User: The target is the crossover junction endodeoxyribonuclease RuvC from candidate-phyla bacteria, possibly one domain of it.

Target sequence: MNVIGFDPSLSQTGYAIVNAEKQEIVSAGVIKTKSSNDLNERIFEIYKNSKEILGKYKIDHSAFEESFYHKNVRTSNLLSQVRTALIISCMEQNMTVSLFSANNIKKCITGRGHASKEQVLYMVKQIFHLTENVPDDVSDALAVAYTFIMRS

Starting minibinder, 94 residues: MIEELKEVLELQKKMLELAEKAVANPPDKEAKEKLIALAKTVIEKFPNSKSRVVKTARQFAIFMIPENLTPEEAAEMHELNIRYLERVIKKLSQ

The predicted pose of the binder on its target:
Amino acid sequence: MNVIGFDPSLSQTGYAIVNAEKQEIVSAGVIKTKSSNDLNERIFEIYKNSKEILGKYKIDHSAFEESFYHKNVRTSNLLSQVRTALIISCMEQNMTVSLFSANNIKKCITGRGHASKEQVLYMVKQIFHLTENVPDDVSDALAVAYTFIMRS
Amino acid sequence: MIEELKEVLELQKKMLELAEKAVANPPDKEAKEKLIALAKTVIEKFPNSKSRVVKTARQFAIFMIPENLTPEEAAEMHELNIRYLERVIKKLSQ
Repeated sequence: MNVIGFDPSLSQTGYAIVNAEKQEIVSAGVIKTKSSNDLNERIFEIYKNSKEILGKYKIDHSAFEESFYHKNVRTSNLLSQVRTALIISCMEQNMTVSLFSANNIKKCITGRGHASKEQVLYMVKQIFHLTENVPDDVSDALAVAYTFIMRS
Repeated sequence: MIEELKEVLELQKKMLELAEKAVANPPDKEAKEKLIALAKTVIEKFPNSKSRVVKTARQFAIFMIPENLTPEEAAEMHELNIRYLERVIKKLSQ
């Protein structure tokens, strides 16, 4: 059973595809877009690139963070739009869609819903036995995928 | 590999029992000490395991000791791991 987790972002959307029974990374990476001013073009590029990635693998389930808490409400709204584009691409491939709160993700990774970002990163590296530097976006996507695996 | 997973599962169940006693009313201080000692035992077991699931269970035991999770937090983590291990063992047994 393969699960994809996403960390939505206009500039650098993280993704991680994980085999649930082995806890092994099948593929992980970042979808980049230009920081130029056409929001709809960036969202469409994320959608197109996610479809290409999803087409390369047999993926059964997708997982996302439920809410984006950010003091800038515009940023939270933009992240929700990116997540919607990713959800659509997953549903087109007949994947299930699961949403998890930030607190539930942190509790699943560290045992504490208020864990620091450093504690979450540390535990993700231990869980997946990562010895090299991993982009934060990929680490966050791994945490989401792991949460699905543990809560299924 | 399945035998290691079953042994880890049984150790996780014992740790959950101890965590539940540690949060009981009145709290059982001896159960908390036994939980920490059992976590150290899990850390020492299976040093050559090729299973990521077994390695992850050992890392949670390491994390629990330095972080001093509350018994409630520990119980939640053990329940999560127990349910996951049972699903993996069931799938691998088919």

What is this protein, and where is the site?

Reply: RuvC cuts Holliday junctions during DNA recombination. The site is mostly helical, with nonpolar target residues such as M123, I127 and M150 alongside polar and charged ones such as Q23, K107, R112 and H129. Every structure and binding outcome here is computed rather than measured.

User: Each variant is compared with the best design so far, the parent. What does L80V do in the binder's helix 4?

Reply: The starting design has no reliable placement on the target, so its contacts, including those of L80, are unknown. Predicted affinity decreases. Valine is shorter and less suited to helices, which may matter.

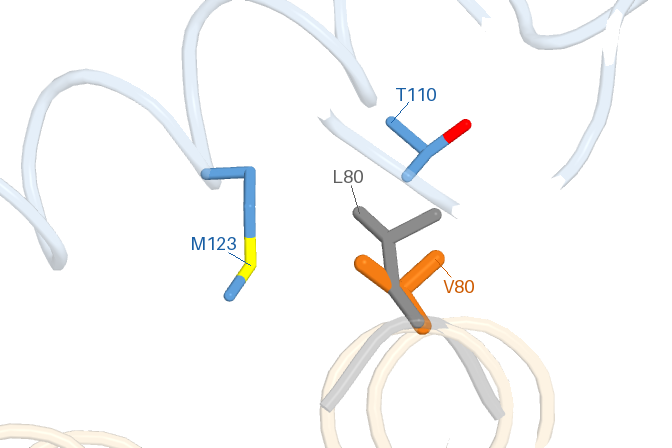
L80V near target T110 and M123, with the old binder laid onto the new pose, the old side chain gray, the new orange and target residues blue. Each close-up shows one of several predicted models, with close polar atoms joined by dashes; the discussion ignores those that don't recur across predictions.

User: What about V53T in helix 3 with Y84V in helix 4?

Reply: This variant is expected to be a weaker binder. It adds a hydroxyl and removes an aromatic ring, but its pose is uncertain and the effects cannot be separated.

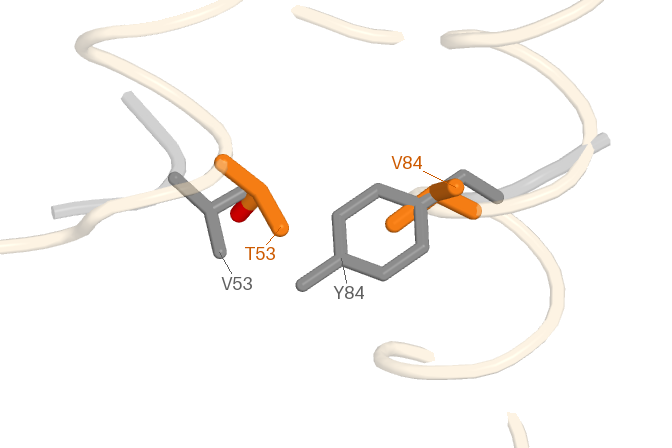
V53T and Y84V, with the old binder laid onto the new pose and no target residue close enough to draw.

User: And K55S with T56E, both in helix 3?

Reply: Predicted affinity decreases. The pair makes the helix more negative, though without a dependable pose no contact explains the result.

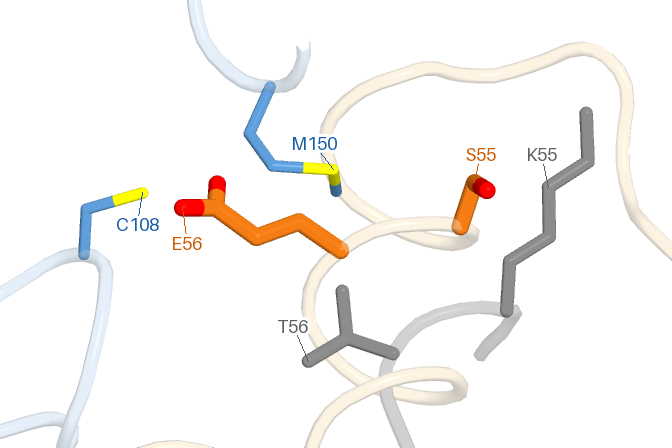
K55S and T56E near target C108 and M150, with the old binder laid onto the new pose.

User: How does V53K fare?

Reply: Trading this small nonpolar residue for a long, charged one is expected to give a weaker binder. The placement stays unresolved, as does the cause.

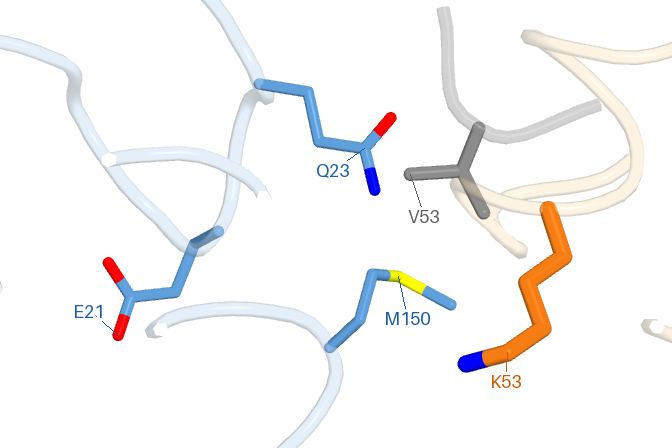
V53K near target E21, Q23 and M150.

User: What does T56A do?

Reply: It trims threonine to a methyl side chain, and predicted affinity decreases. There are no trustworthy contacts to say why.

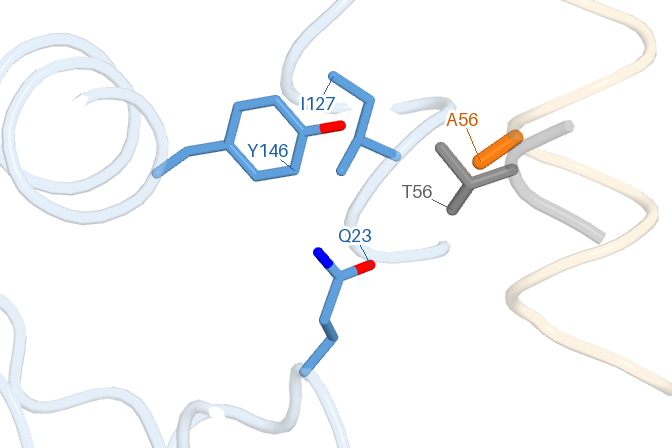
T56A near target Q23, I127 and Y146.

User: What about V88R and K91R in helix 4?

Reply: A weaker binder is expected. The arginines add bulk and net positive charge, but where they meet the target is unclear.

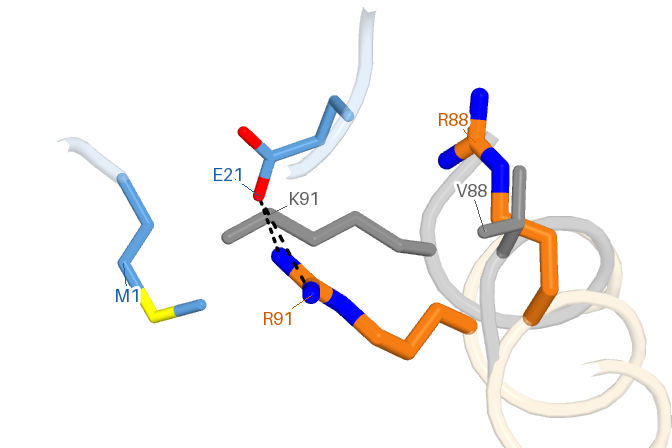
V88R and K91R near target M1 and E21.

User: And L69E in the loop before helix 4, with M77Y in that helix?

Reply: Predicted affinity decreases. Both replace nonpolar side chains with more polar ones, but the pose is too uncertain to interpret. The starting design is still the parent.

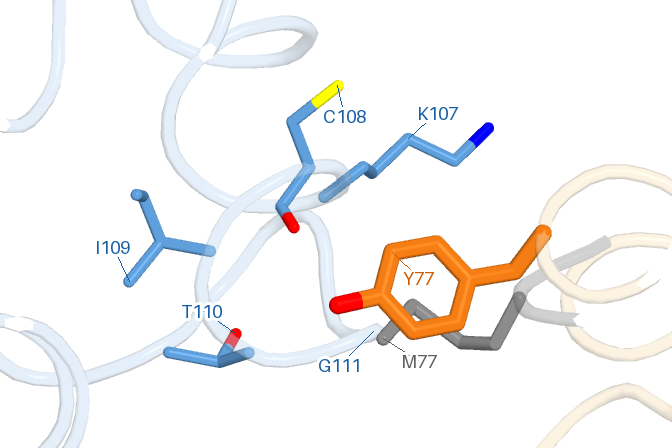
M77Y near target K107, C108, I109, T110 and G111.

User: What happens with R52N in helix 3?

Reply: R52 has no assignable contacts. Predicted affinity increases greatly, and this variant becomes the parent. The binder now has a well-defined pose, in which N52 hydrogen-bonds to the backbone of target Q23 and rests against Q23 and H129, while its own backbone bonds to H129. A short, neutral amide probably fits this polar spot where a long, charged arginine does not.

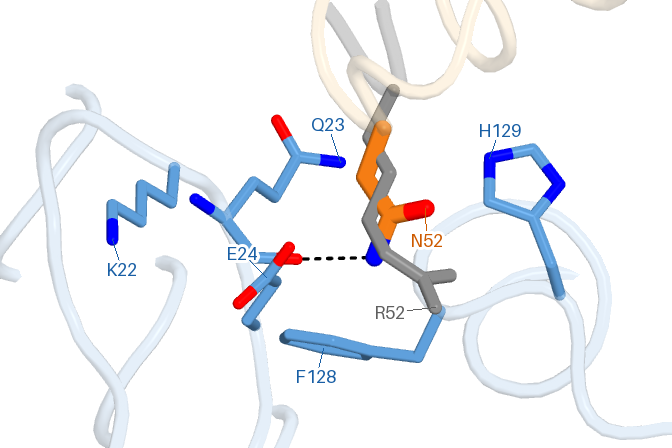
R52N near target K22, Q23, E24 and H129.

User: What about T56N with E76Q in helix 4?

Reply: T56 hydrogen-bonds to target Q23, H129 and the backbone of I127, and also lies against I127. Binder E76 only grazes target K107. Predicted affinity decreases sharply, and the defined pose is lost. Asparagine may fit poorly at 56, or the charge at 76 may matter; either could be responsible.

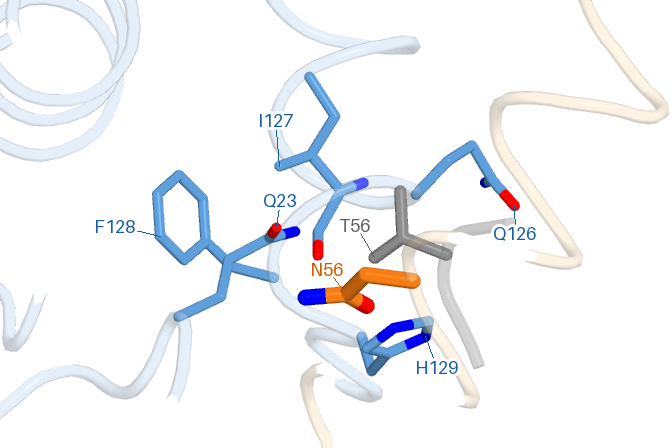
T56N laid onto the parent's pose, near target Q23, I127 and H129.

User: How does F60K in helix 3 compare?

Reply: F60 sits against target M123 and I127. Predicted affinity is about unchanged, so the parent stays. K60 hydrogen-bonds to target Y146, while binder Q59 and E73 gain contact with target Q126 and R112, respectively. These gains may offset the lost aromatic packing.

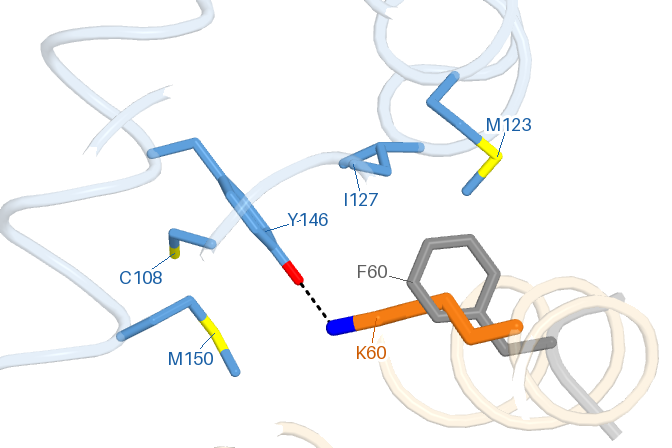
F60K near target M123, I127 and Y146.

User: And N52I?

Reply: N52 bonds to the target's Q23 backbone and contacts H129. The variant is expected to be a much weaker binder, and it has no reliable pose. Isoleucine is similar in size but branched and unable to make side-chain hydrogen bonds, suggesting that being shorter than arginine is not enough.

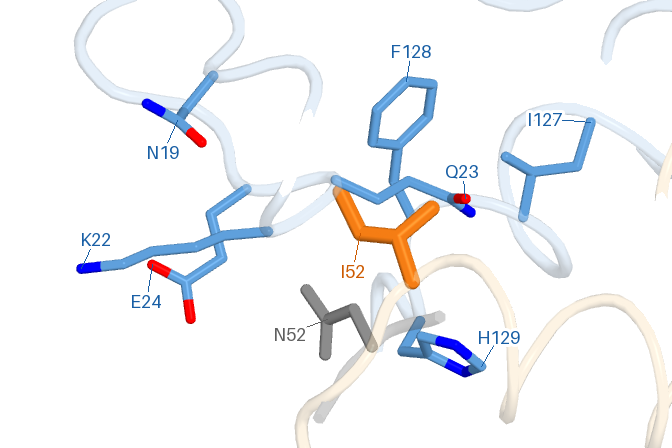
N52I laid onto the parent's pose, near target K22, Q23 and H129.

User: What about A57M together with F60K?

Reply: A57, in helix 3, has no persistent target contact, and F60 meets target M123 and I127. Predicted affinity increases, and both mutations are carried forward. K60 bonds to target Y146, binder N52 adds a bond to the target's K22 backbone, and binder T56 and Q59 settle against target Q23 and Q126. Binder M77 loses contact with target T110 and G111.

Since F60K alone is neutral, A57M appears to make the difference, at least alongside K60. M57 has no lasting target contact either, so it may act through packing within the binder.

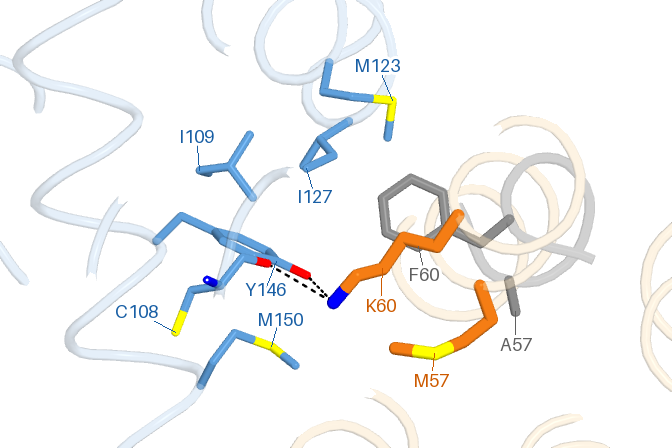
A57M and F60K near target M123, I127, Y146 and M150.

User: What does K55L do?

Reply: K55 leans on target H129. Predicted affinity stays about level, and the parent keeps lysine. Leucine only brushes H129, so close packing there probably contributes little.

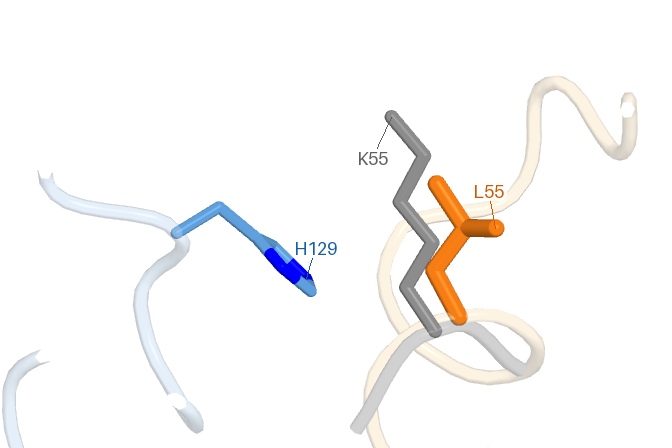
K55L near target H129.

User: And T56A with P66K, both in helix 3?

Reply: T56 touches target Q23 and I127, hydrogen-bonding to the former and to the latter's backbone. Binder P66 has no consistent target contact. This variant is expected to be a stronger binder and becomes the parent.

A56 keeps only the I127 packing, K66 grazes target Y122, and binder R87 loses its bond to the target's M150 backbone, so the contacts do not explain the gain. Replacing proline and threonine may stabilize the helix. T56A alone lowers predicted affinity in the starting design, however, so either its effect depends on context or P66K outweighs it.

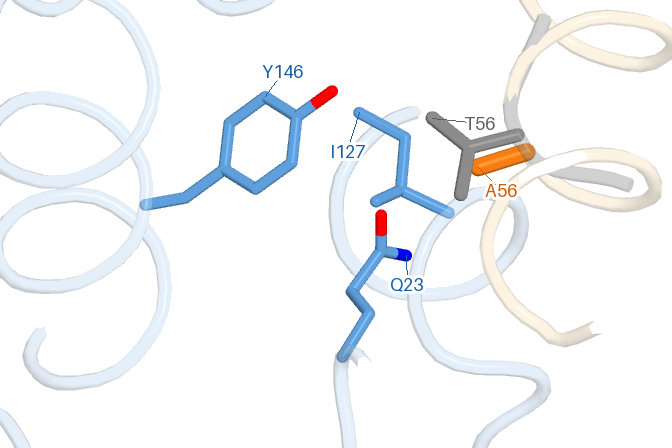
T56A near target Q23, I127 and Y146.

User: What about F63V with K66I, in the same helix?

Reply: F63 nestles against target T110, Y122 and M123, while binder K66 just reaches Y122. Predicted affinity decreases greatly. V63 keeps T110 and M123 but loses Y122, and I66 makes no stable contact. Binder A56 loses target I127, while binder L69 and E76 gain target G111 and K107. A short, branched valine may cause the binder to sit differently, but K66I could share the blame.

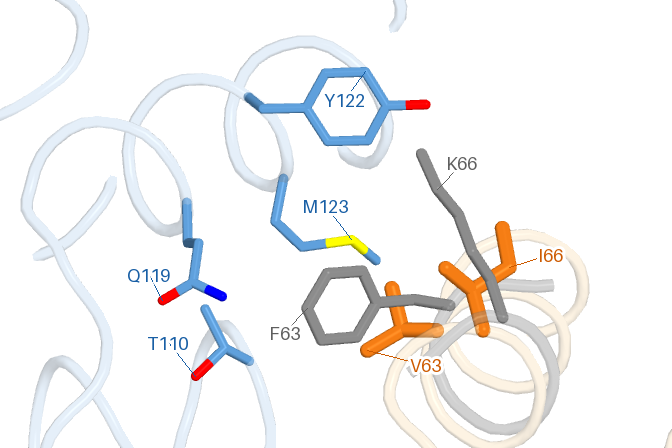
F63V and K66I near target T110, Q119, Y122 and M123.

User: How does L80Y fare?

Reply: In this parent, L80 lies against target M150 and R151. The variant is expected to be a weaker binder. Tyrosine touches the same residues, so the contacts give no clear reason. With valine also disfavored in the starting design, leucine's intermediate size may suit this position.

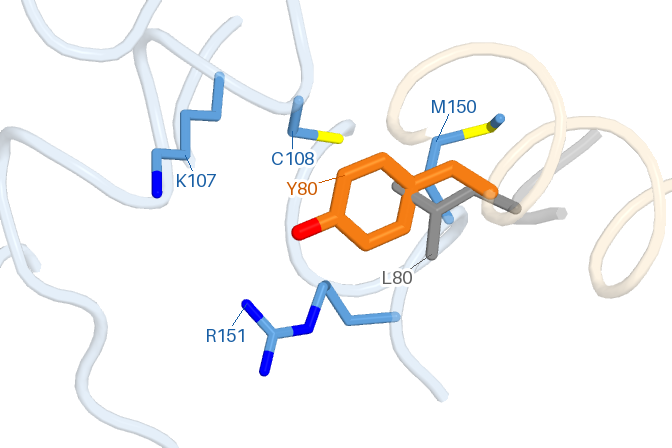
L80Y near target K107, C108, M150 and R151.

User: And F63M?

Reply: F63 contacts target T110, Y122 and M123. Predicted affinity is essentially unchanged, and the parent keeps phenylalanine. Methionine retains T110 and M123 but loses Y122, as valine does. Losing that contact alone is therefore unlikely to explain the F63V and K66I result, and a large nonpolar side chain may suffice without a ring.

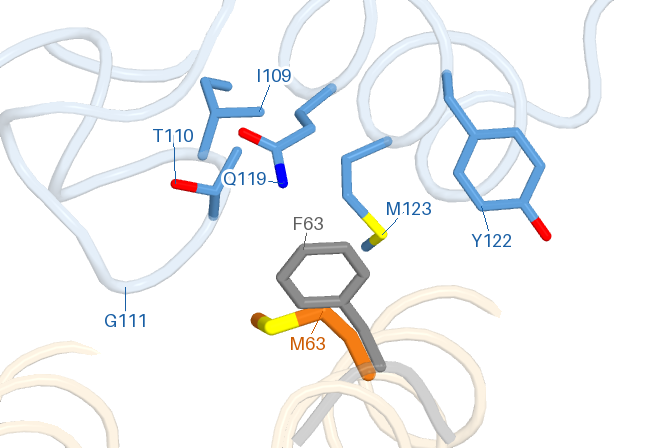
F63M near target T110, Y122 and M123.

User: Which design is best overall?

Reply: The one carrying R52N, T56A, A57M, F60K and P66K. It has a confidently modelled interface and is expected to be a much stronger binder than the start.

Final sequence: MIEELKEVLELQKKMLELAEKAVANPPDKEAKEKLIALAKTVIEKFPNSKSNVVKAMRQKAIFMIKENLTPEEAAEMHELNIRYLERVIKKLSQ

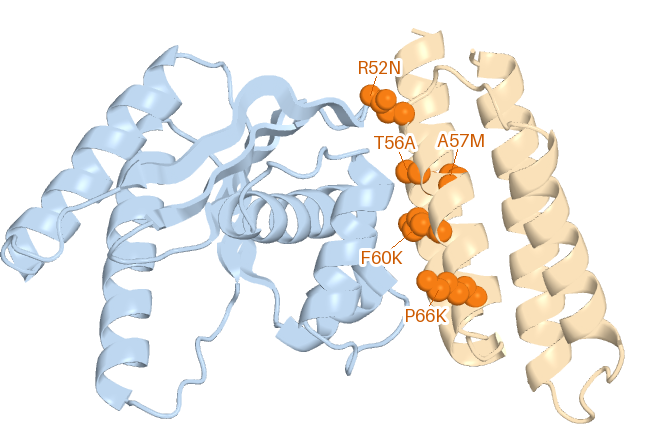
The final complex, with the target pale blue, the binder pale orange and side chains that differ from the start as orange spheres.

User: What does this target want from a binder?

Reply: The predictions favor an interface built on helices 3 and 4. The clearest preference is a short hydrogen-bonding amide at 52, facing the backbone of target K22 and Q23. They also favor a large nonpolar residue at 63 against target T110 and M123, and leucine at 80 against target M150 and R151. Position 60 accepts aromatic packing or a lysine bonded to target Y146. Binder M57 with K60, and A56 with K66, are favored as pairs.

Other modelled contacts are not tested individually. Binder E73 forms a salt bridge with target R112, and binder E76 with target K107 and R151, suggesting that acids suit both positions. Binder residues 67 to 69 also engage R112. Binder Y84 covers target I149 and M150, binder R87 bonds to nearby target backbone, and binder V88 and K91 rest on target E21.

The predictions disfavor arginine or isoleucine at 52 and valine or tyrosine at 80. They also weigh heavily against T56N with E76Q and F63V with K66I, though neither pair reveals which mutation is at fault.